# Side-chain requirements at the interface between a nanobody and a DUF600 protein

## The starting design

The starting design was a nanobody (VHH) modelled against the strands of a DUF600 domain-containing protein from Jiangellaceae. All structures and binding effects described here were predicted by computation, and none was measured. Residues are numbered sequentially along each chain, without an antibody numbering scheme.

Target sequence, possibly one domain of the protein: MSIPDQATLDAVGWAMIDAAGDDWRRLTLDVTAAGAEIEAGLAIERTGGDVDTGTELGLDLLDAVEDLRTSMARPGLGAWYLATITVTADRRVQGSFDFENPPWGGIHDGTPESGDADPEDLLEDHRMFPRDDAHLPAWHPARANGSHTIESDERDRRRS

Starting nanobody: QLQLQESGPGLVKPSETLSLTCTVSGGSVSNFGFKWGWIRQPPGKGLEWIGHIDFIGITYYNPSLENRVTISVDTSKNQFSLKLSSVTAADTAVYYCARFRLYGYSPDDVNVRGQGTLVTVSS

All three binder loops met the target. In CDR1, F32 lay against target L82, S96, F97 and D98, while N31 and F34 reached target loop residues N101 and G105, and K35 formed a salt bridge with target D30. In CDR2, I56 rested on target T84, the T59 backbone hydrogen-bonded to target R26, and Y60 covered target T28, A43 and V51, with a hydrogen bond to T28. Framework residue P63 met target D50.

In CDR3, L102 and Y103 gathered around target D30, and Y105 leaned on target T53. Binder R101 paired with target D116, and binder V112 touched target E113. Each mutant was built on the running best, initially this design, and compared with it. Substitutions always refer to the binder.

## The strands around target D30

The prediction for L102→Y suggested much poorer binding to the target. This CDR3 leucine had rested against target D30, and with tyrosine the nanobody could no longer be placed reliably. A large aromatic ring may have crowded the site where binder K35 also reached that aspartate.

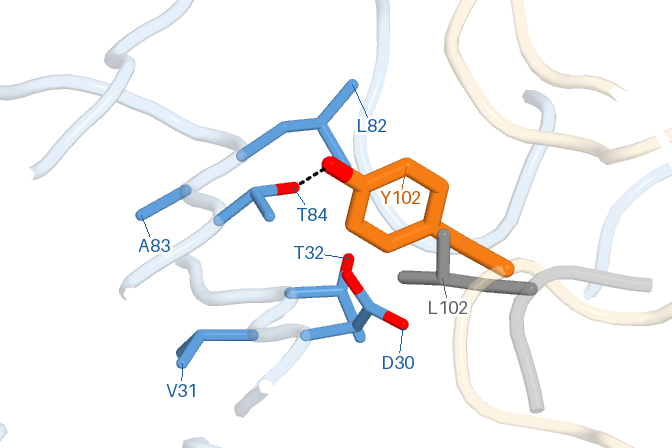
L102→Y, with the old side chain in gray, the new one in orange and target residues, including D30, T32, L82 and T84, in blue. Throughout, dashed lines are the polar contacts of just the one model drawn; the text goes by what most predictions agree on, which may be fewer bonds.

In the Y103→K mutant, predicted recognition of the target was far poorer than in the running best. The tyrosine had spanned target D30, E39, A40 and G41 and hydrogen-bonded to the E39 backbone, whereas the lysine mutant had no dependable pose. Nearby acidic residues were evidently not enough to make a positive charge welcome here.

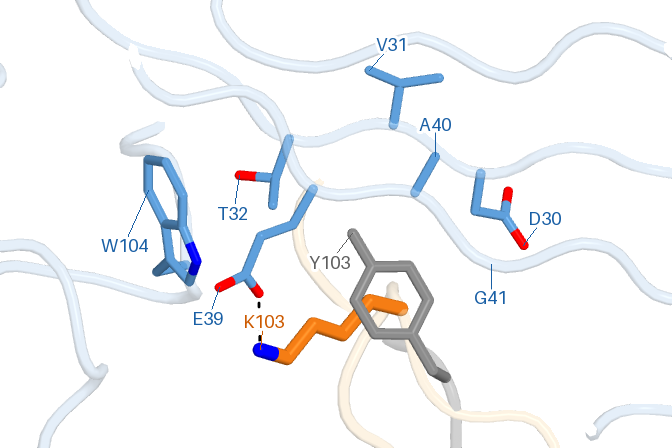
Y103→K beside target D30, E39, A40, G41 and W104.

Put briefly, the forecast for I58→L + R99→T was much worse. I58 in CDR2 had only grazed target R26, T28, T84 and T86, and R99 in CDR3 had only grazed target E113. Such light contacts did not explain why the complex became uncertain. Either residue may have supported the shape of its loop, but their effects were not separated.

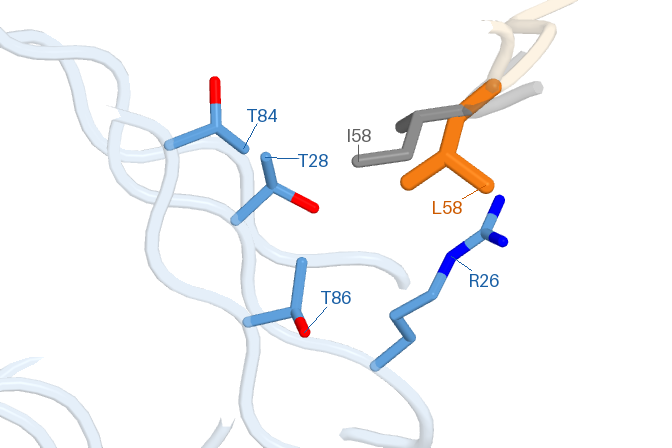
I58→L among target R26, T28, T84 and T86.

Y103→G was a probable wash, with computed binding about equal to that of the running best, and it was not carried forward. Glycine gave up the ring's packing and the hydrogen bond to target E39, keeping only a faint contact with target D30. The tyrosine therefore seemed to contribute less than its broad footprint implied, since removing the side chain cost far less than replacing it with lysine.

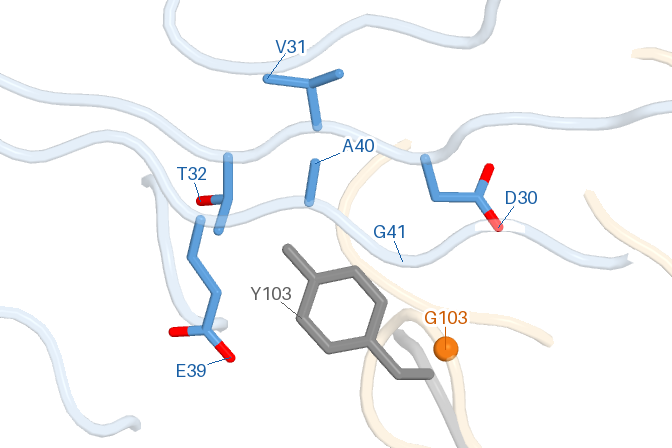
Y103→G near target D30, E39, A40 and G41.

## The CDR1 and CDR3 contacts

Modelling N31→R + K35→Q pointed to much weaker binding. In CDR1, N31 had touched target N101 and K35 had paired with target D30, but the mutant gave no trustworthy arrangement of the two chains. Neutral glutamine cannot form a salt bridge, which offered one plausible cause, although the long arginine could equally have been responsible.

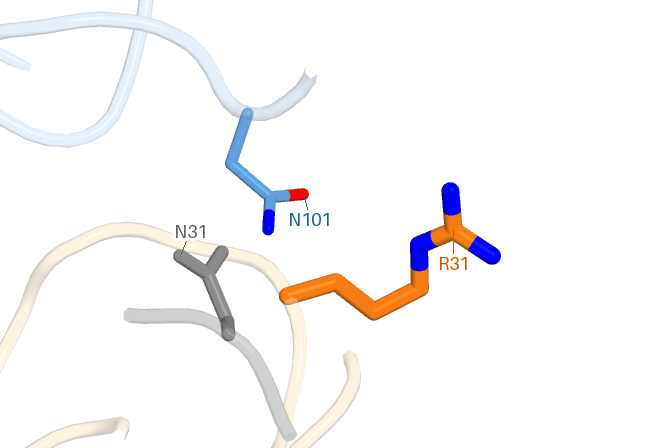
N31→R next to target N101.

With G33→I, recognition of the target was expected to fall far below that of the running best. This CDR1 glycine had made only glancing contact with target L82, and the isoleucine mutant lacked a well-defined pose. Glycine fits tight spaces and allows backbone angles that a β-branched residue resists, and either property may have mattered.

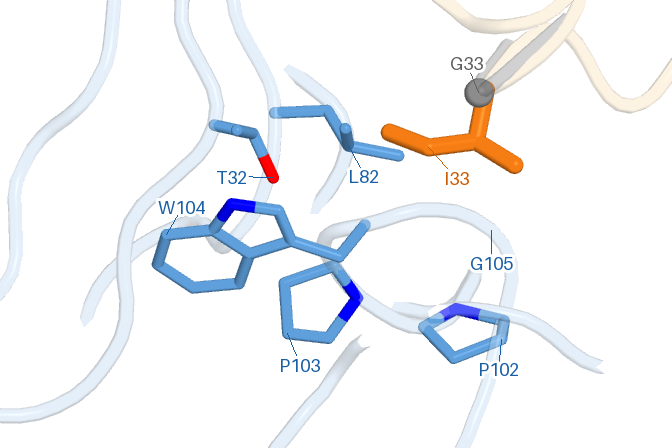
G33→I, laid onto the earlier design's pose, with target T32, L82 and P102 to G105.

The computed verdict on Y105→F was, in short, much worse. The CDR3 tyrosine had lain against target T53, and with phenylalanine no binding mode was clear. Because only the hydroxyl was removed, the polar tip of the ring appeared important, although the starting contacts showed no hydrogen bond to the target that would explain this.

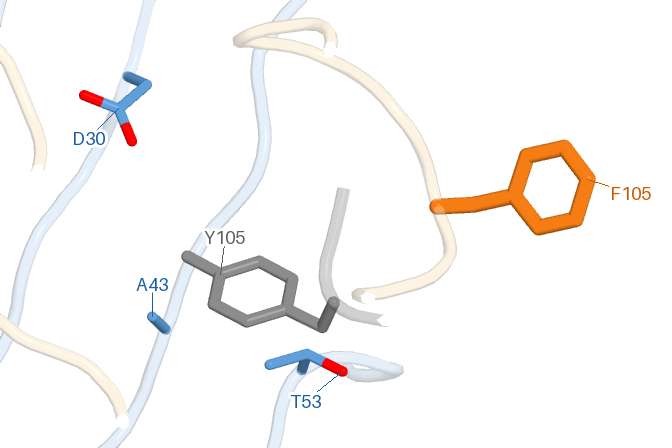
Y105→F, superposed on the earlier design's pose, with target D30, A43 and T53.

N31→Q amounted to a large predicted impairment. Glutamine kept the amide that had sat against target N101 and extended it by one methylene, yet the nanobody's placement became unreliable. The position may be sensitive to side-chain length. This also meant that the earlier N31→R + K35→Q result could not safely be blamed on the salt bridge alone.

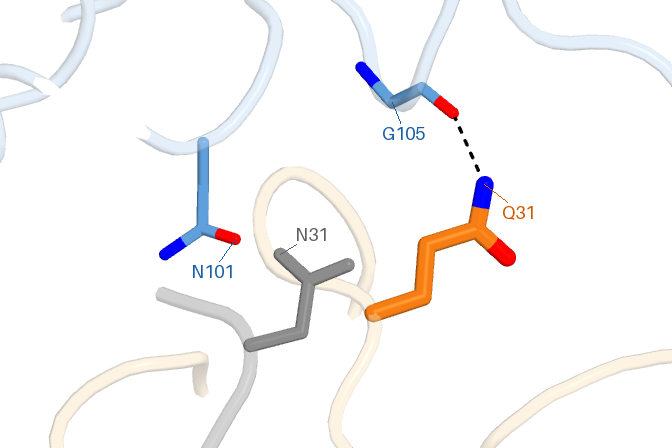
N31→Q near target N101 and G105.

Evaluation of Y103→S + Y105→K suggested much poorer binding. Both CDR3 rings were removed, one from the patch around target D30 and E39 and the other from target T53, and no convincing complex remained. Since binder position 103 had tolerated glycine while position 105 had not tolerated even phenylalanine, the lysine was the likelier cause, though it was not tested alone.

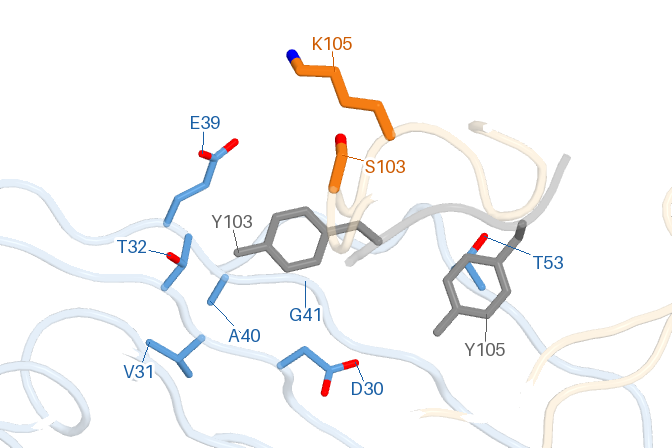
Y103→S + Y105→K, laid onto the earlier design's pose, with target D30, E39, A40, G41 and T53.

In the N31→G + Y103→S mutant, modelled recognition was far poorer than in the running best. The pair trimmed the side chains that had met target N101 and the strand around target E39, leaving the pose unresolved. A need for asparagine at binder position 31 would fit every mutant made there, but a cost from the serine could not be excluded.

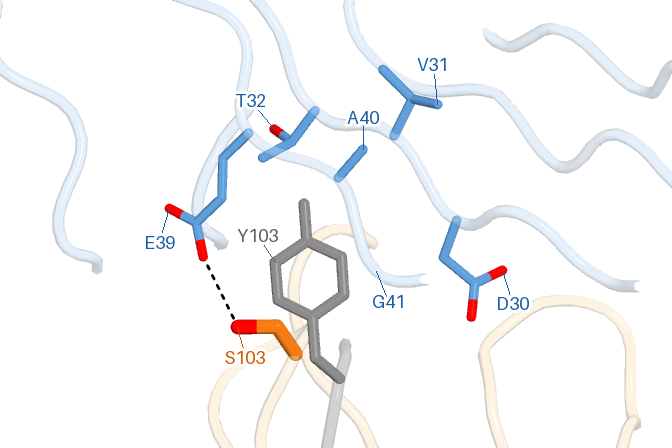
Y103→S beside target D30, E39, A40 and G41.

Summed up, the prediction for Y105→D was much worse. A short carboxylate replaced the ring that had covered target T53, and the nanobody found no reliable position. Lost packing and repulsion from an acidic surface may both have contributed. Together with the phenylalanine mutant, this suggested that neither a ring nor polarity alone could stand in for tyrosine.

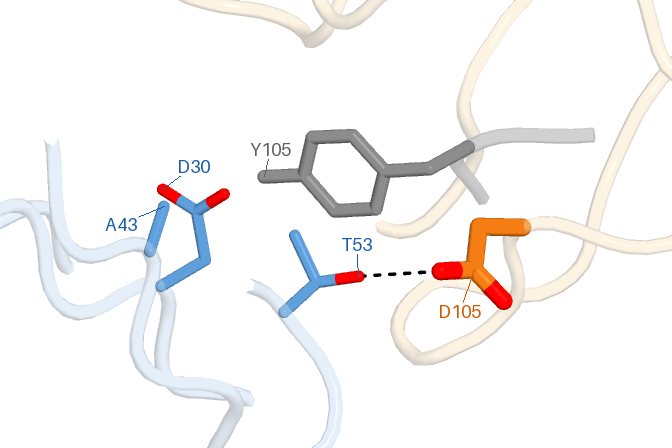
Y105→D with target D30, A43 and T53.

L102→G was a probable impairment, though the predicted loss was less severe than with tyrosine at this position. Glycine removed the side chain that had rested on target D30, and the pose was again uncertain. With both a larger and a smaller residue disfavoured, the site seemed suited to an aliphatic group of about leucine's size. The starting design remained the running best.

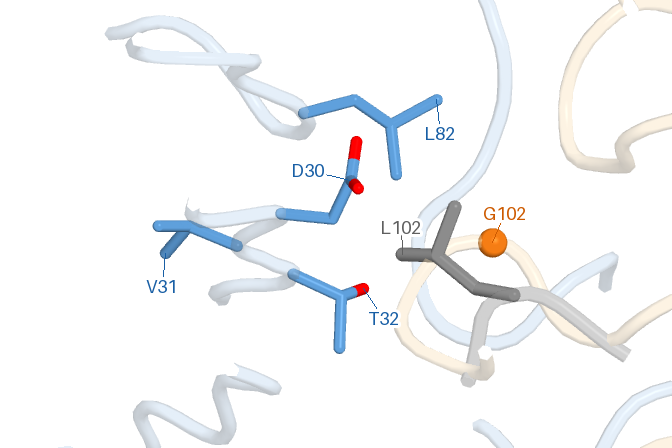
L102→G near target D30, V31, T32 and L82.

## The strands bearing target S96 and E39

The calculation for F55→H suggested much better binding, and this mutant became the running best. The CDR2 phenylalanine had made no consistent contact with the target, whereas histidine lightly touched target T84 and S96. A smaller ring able to form hydrogen bonds plausibly suited these two hydroxyl-bearing residues, although such slight contacts did not fully explain the size of the gain.

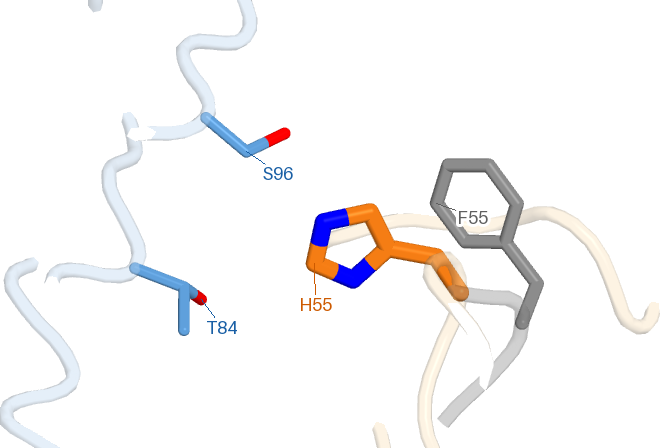
F55→H beside target T84 and S96.

In the Y103→L mutant, predicted recognition improved over the running best, and the leucine was carried forward with H55. It preserved the packing against target D30, E39 and A40 while giving up the contact with target G41 and the hydrogen bond to E39. As the glycine mutant had implied, that bond appeared dispensable. A compact nonpolar side chain may have supplied the useful packing without the cost of accommodating a ring or a charge.

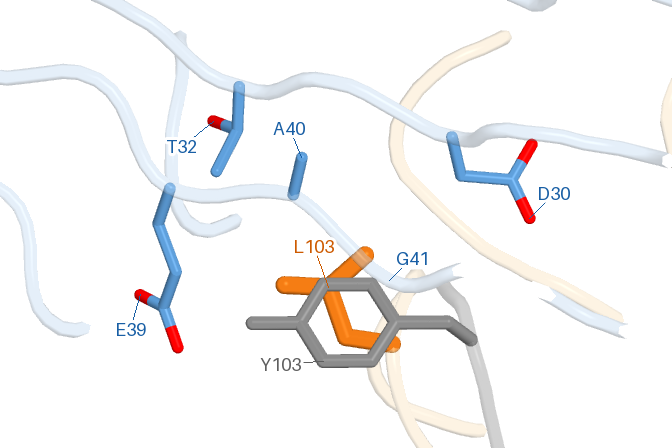
Y103→L with target D30, T32, E39, A40 and G41.

For H55→D, the expected outcome was simply much worse, so histidine was retained. In the running best, which now carried L103, H55 hydrogen-bonded to target S96. Aspartate lost this bond and only brushed target T84. Binder F32 also lost its packing against target T84 and F97, while binder I56 gained contact with T84. The carboxylate may have been too short to replace histidine, or its charge poorly suited to this acidic target.

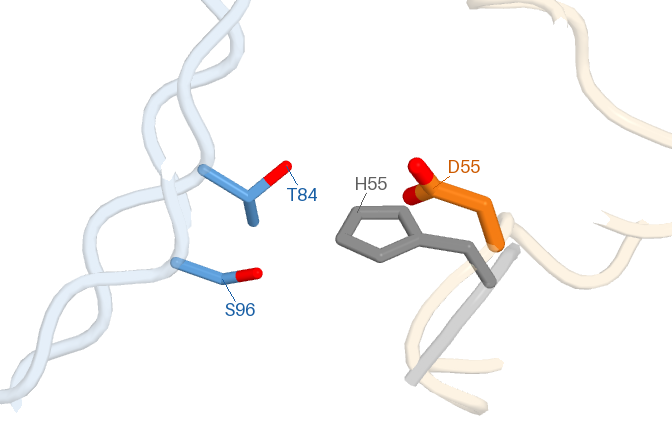
H55→D near target T84 and S96.

F32→S + D54→N was a probable improvement in computed binding and became the running best. In CDR1, F32 had spread across target L82, A83, T84, S96, F97 and D98, and serine exchanged that broad contact for a hydrogen bond and packing with D98 alone. In CDR2, D54 had placed a negative charge close to target D30, whereas neutral asparagine just touched target T84. Relief of repulsion and the new hydrogen bond were both reasonable explanations, and neither substitution was tested separately.

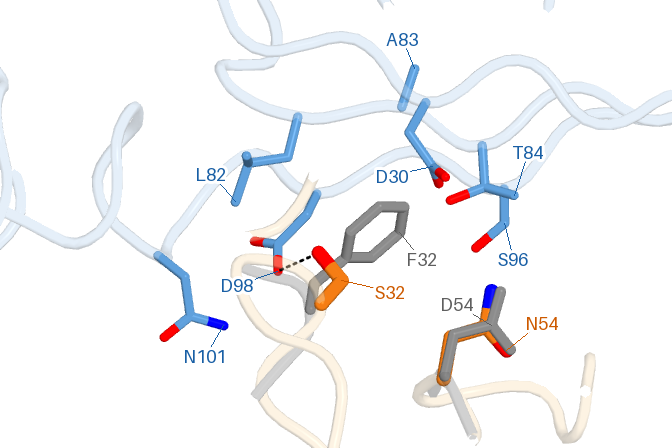
F32→S + D54→N among target D30, L82, T84, S96 and D98.

## What the target asks of a binder

The best design overall carried F32→S + D54→N + F55→H + Y103→L. It was predicted to bind far better than the starting design, and its interface was modelled with confidence.

Final sequence: QLQLQESGPGLVKPSETLSLTCTVSGGSVSNSGFKWGWIRQPPGKGLEWIGHINHIGITYYNPSLENRVTISVDTSKNQFSLKLSSVTAADTAVYYCARFRLLGYSPDDVNVRGQGTLVTVSS

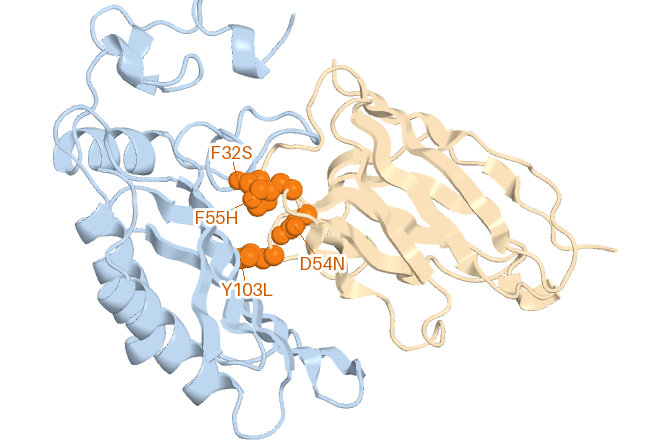
The whole final complex, with the target in pale blue, the binder in pale orange and the side chains that differ from the start as orange spheres.

Around target D30, the predictions favoured a binder with the K35 salt bridge, medium-sized aliphatic side chains at positions 102 and 103, and a neutral residue at 54. Along the strand bearing target S96 and D98, they favoured hydrogen-bonding partners, namely histidine at binder position 55 and serine at 32. The evidence for binder positions 32, 35 and 54 came only from paired substitutions.

The predictions also favoured keeping binder N31 against target N101, glycine at binder position 33, and binder Y105 against target A43 and T53. Binder F34, I56, T59, Y60, R101, N111 and V112 completed the final interface but were never varied, so their requirements remained unknown.

The changes to avoid in the binder were a lysine at 103, an acid at 55 or 105, a phenylalanine at either of those two positions, added bulk at 31, 33 or 102, and removal of the side chain at 102. Overall, the predictions favoured side chains matched to their site in size and polarity, even where a larger aromatic residue covered more of the target.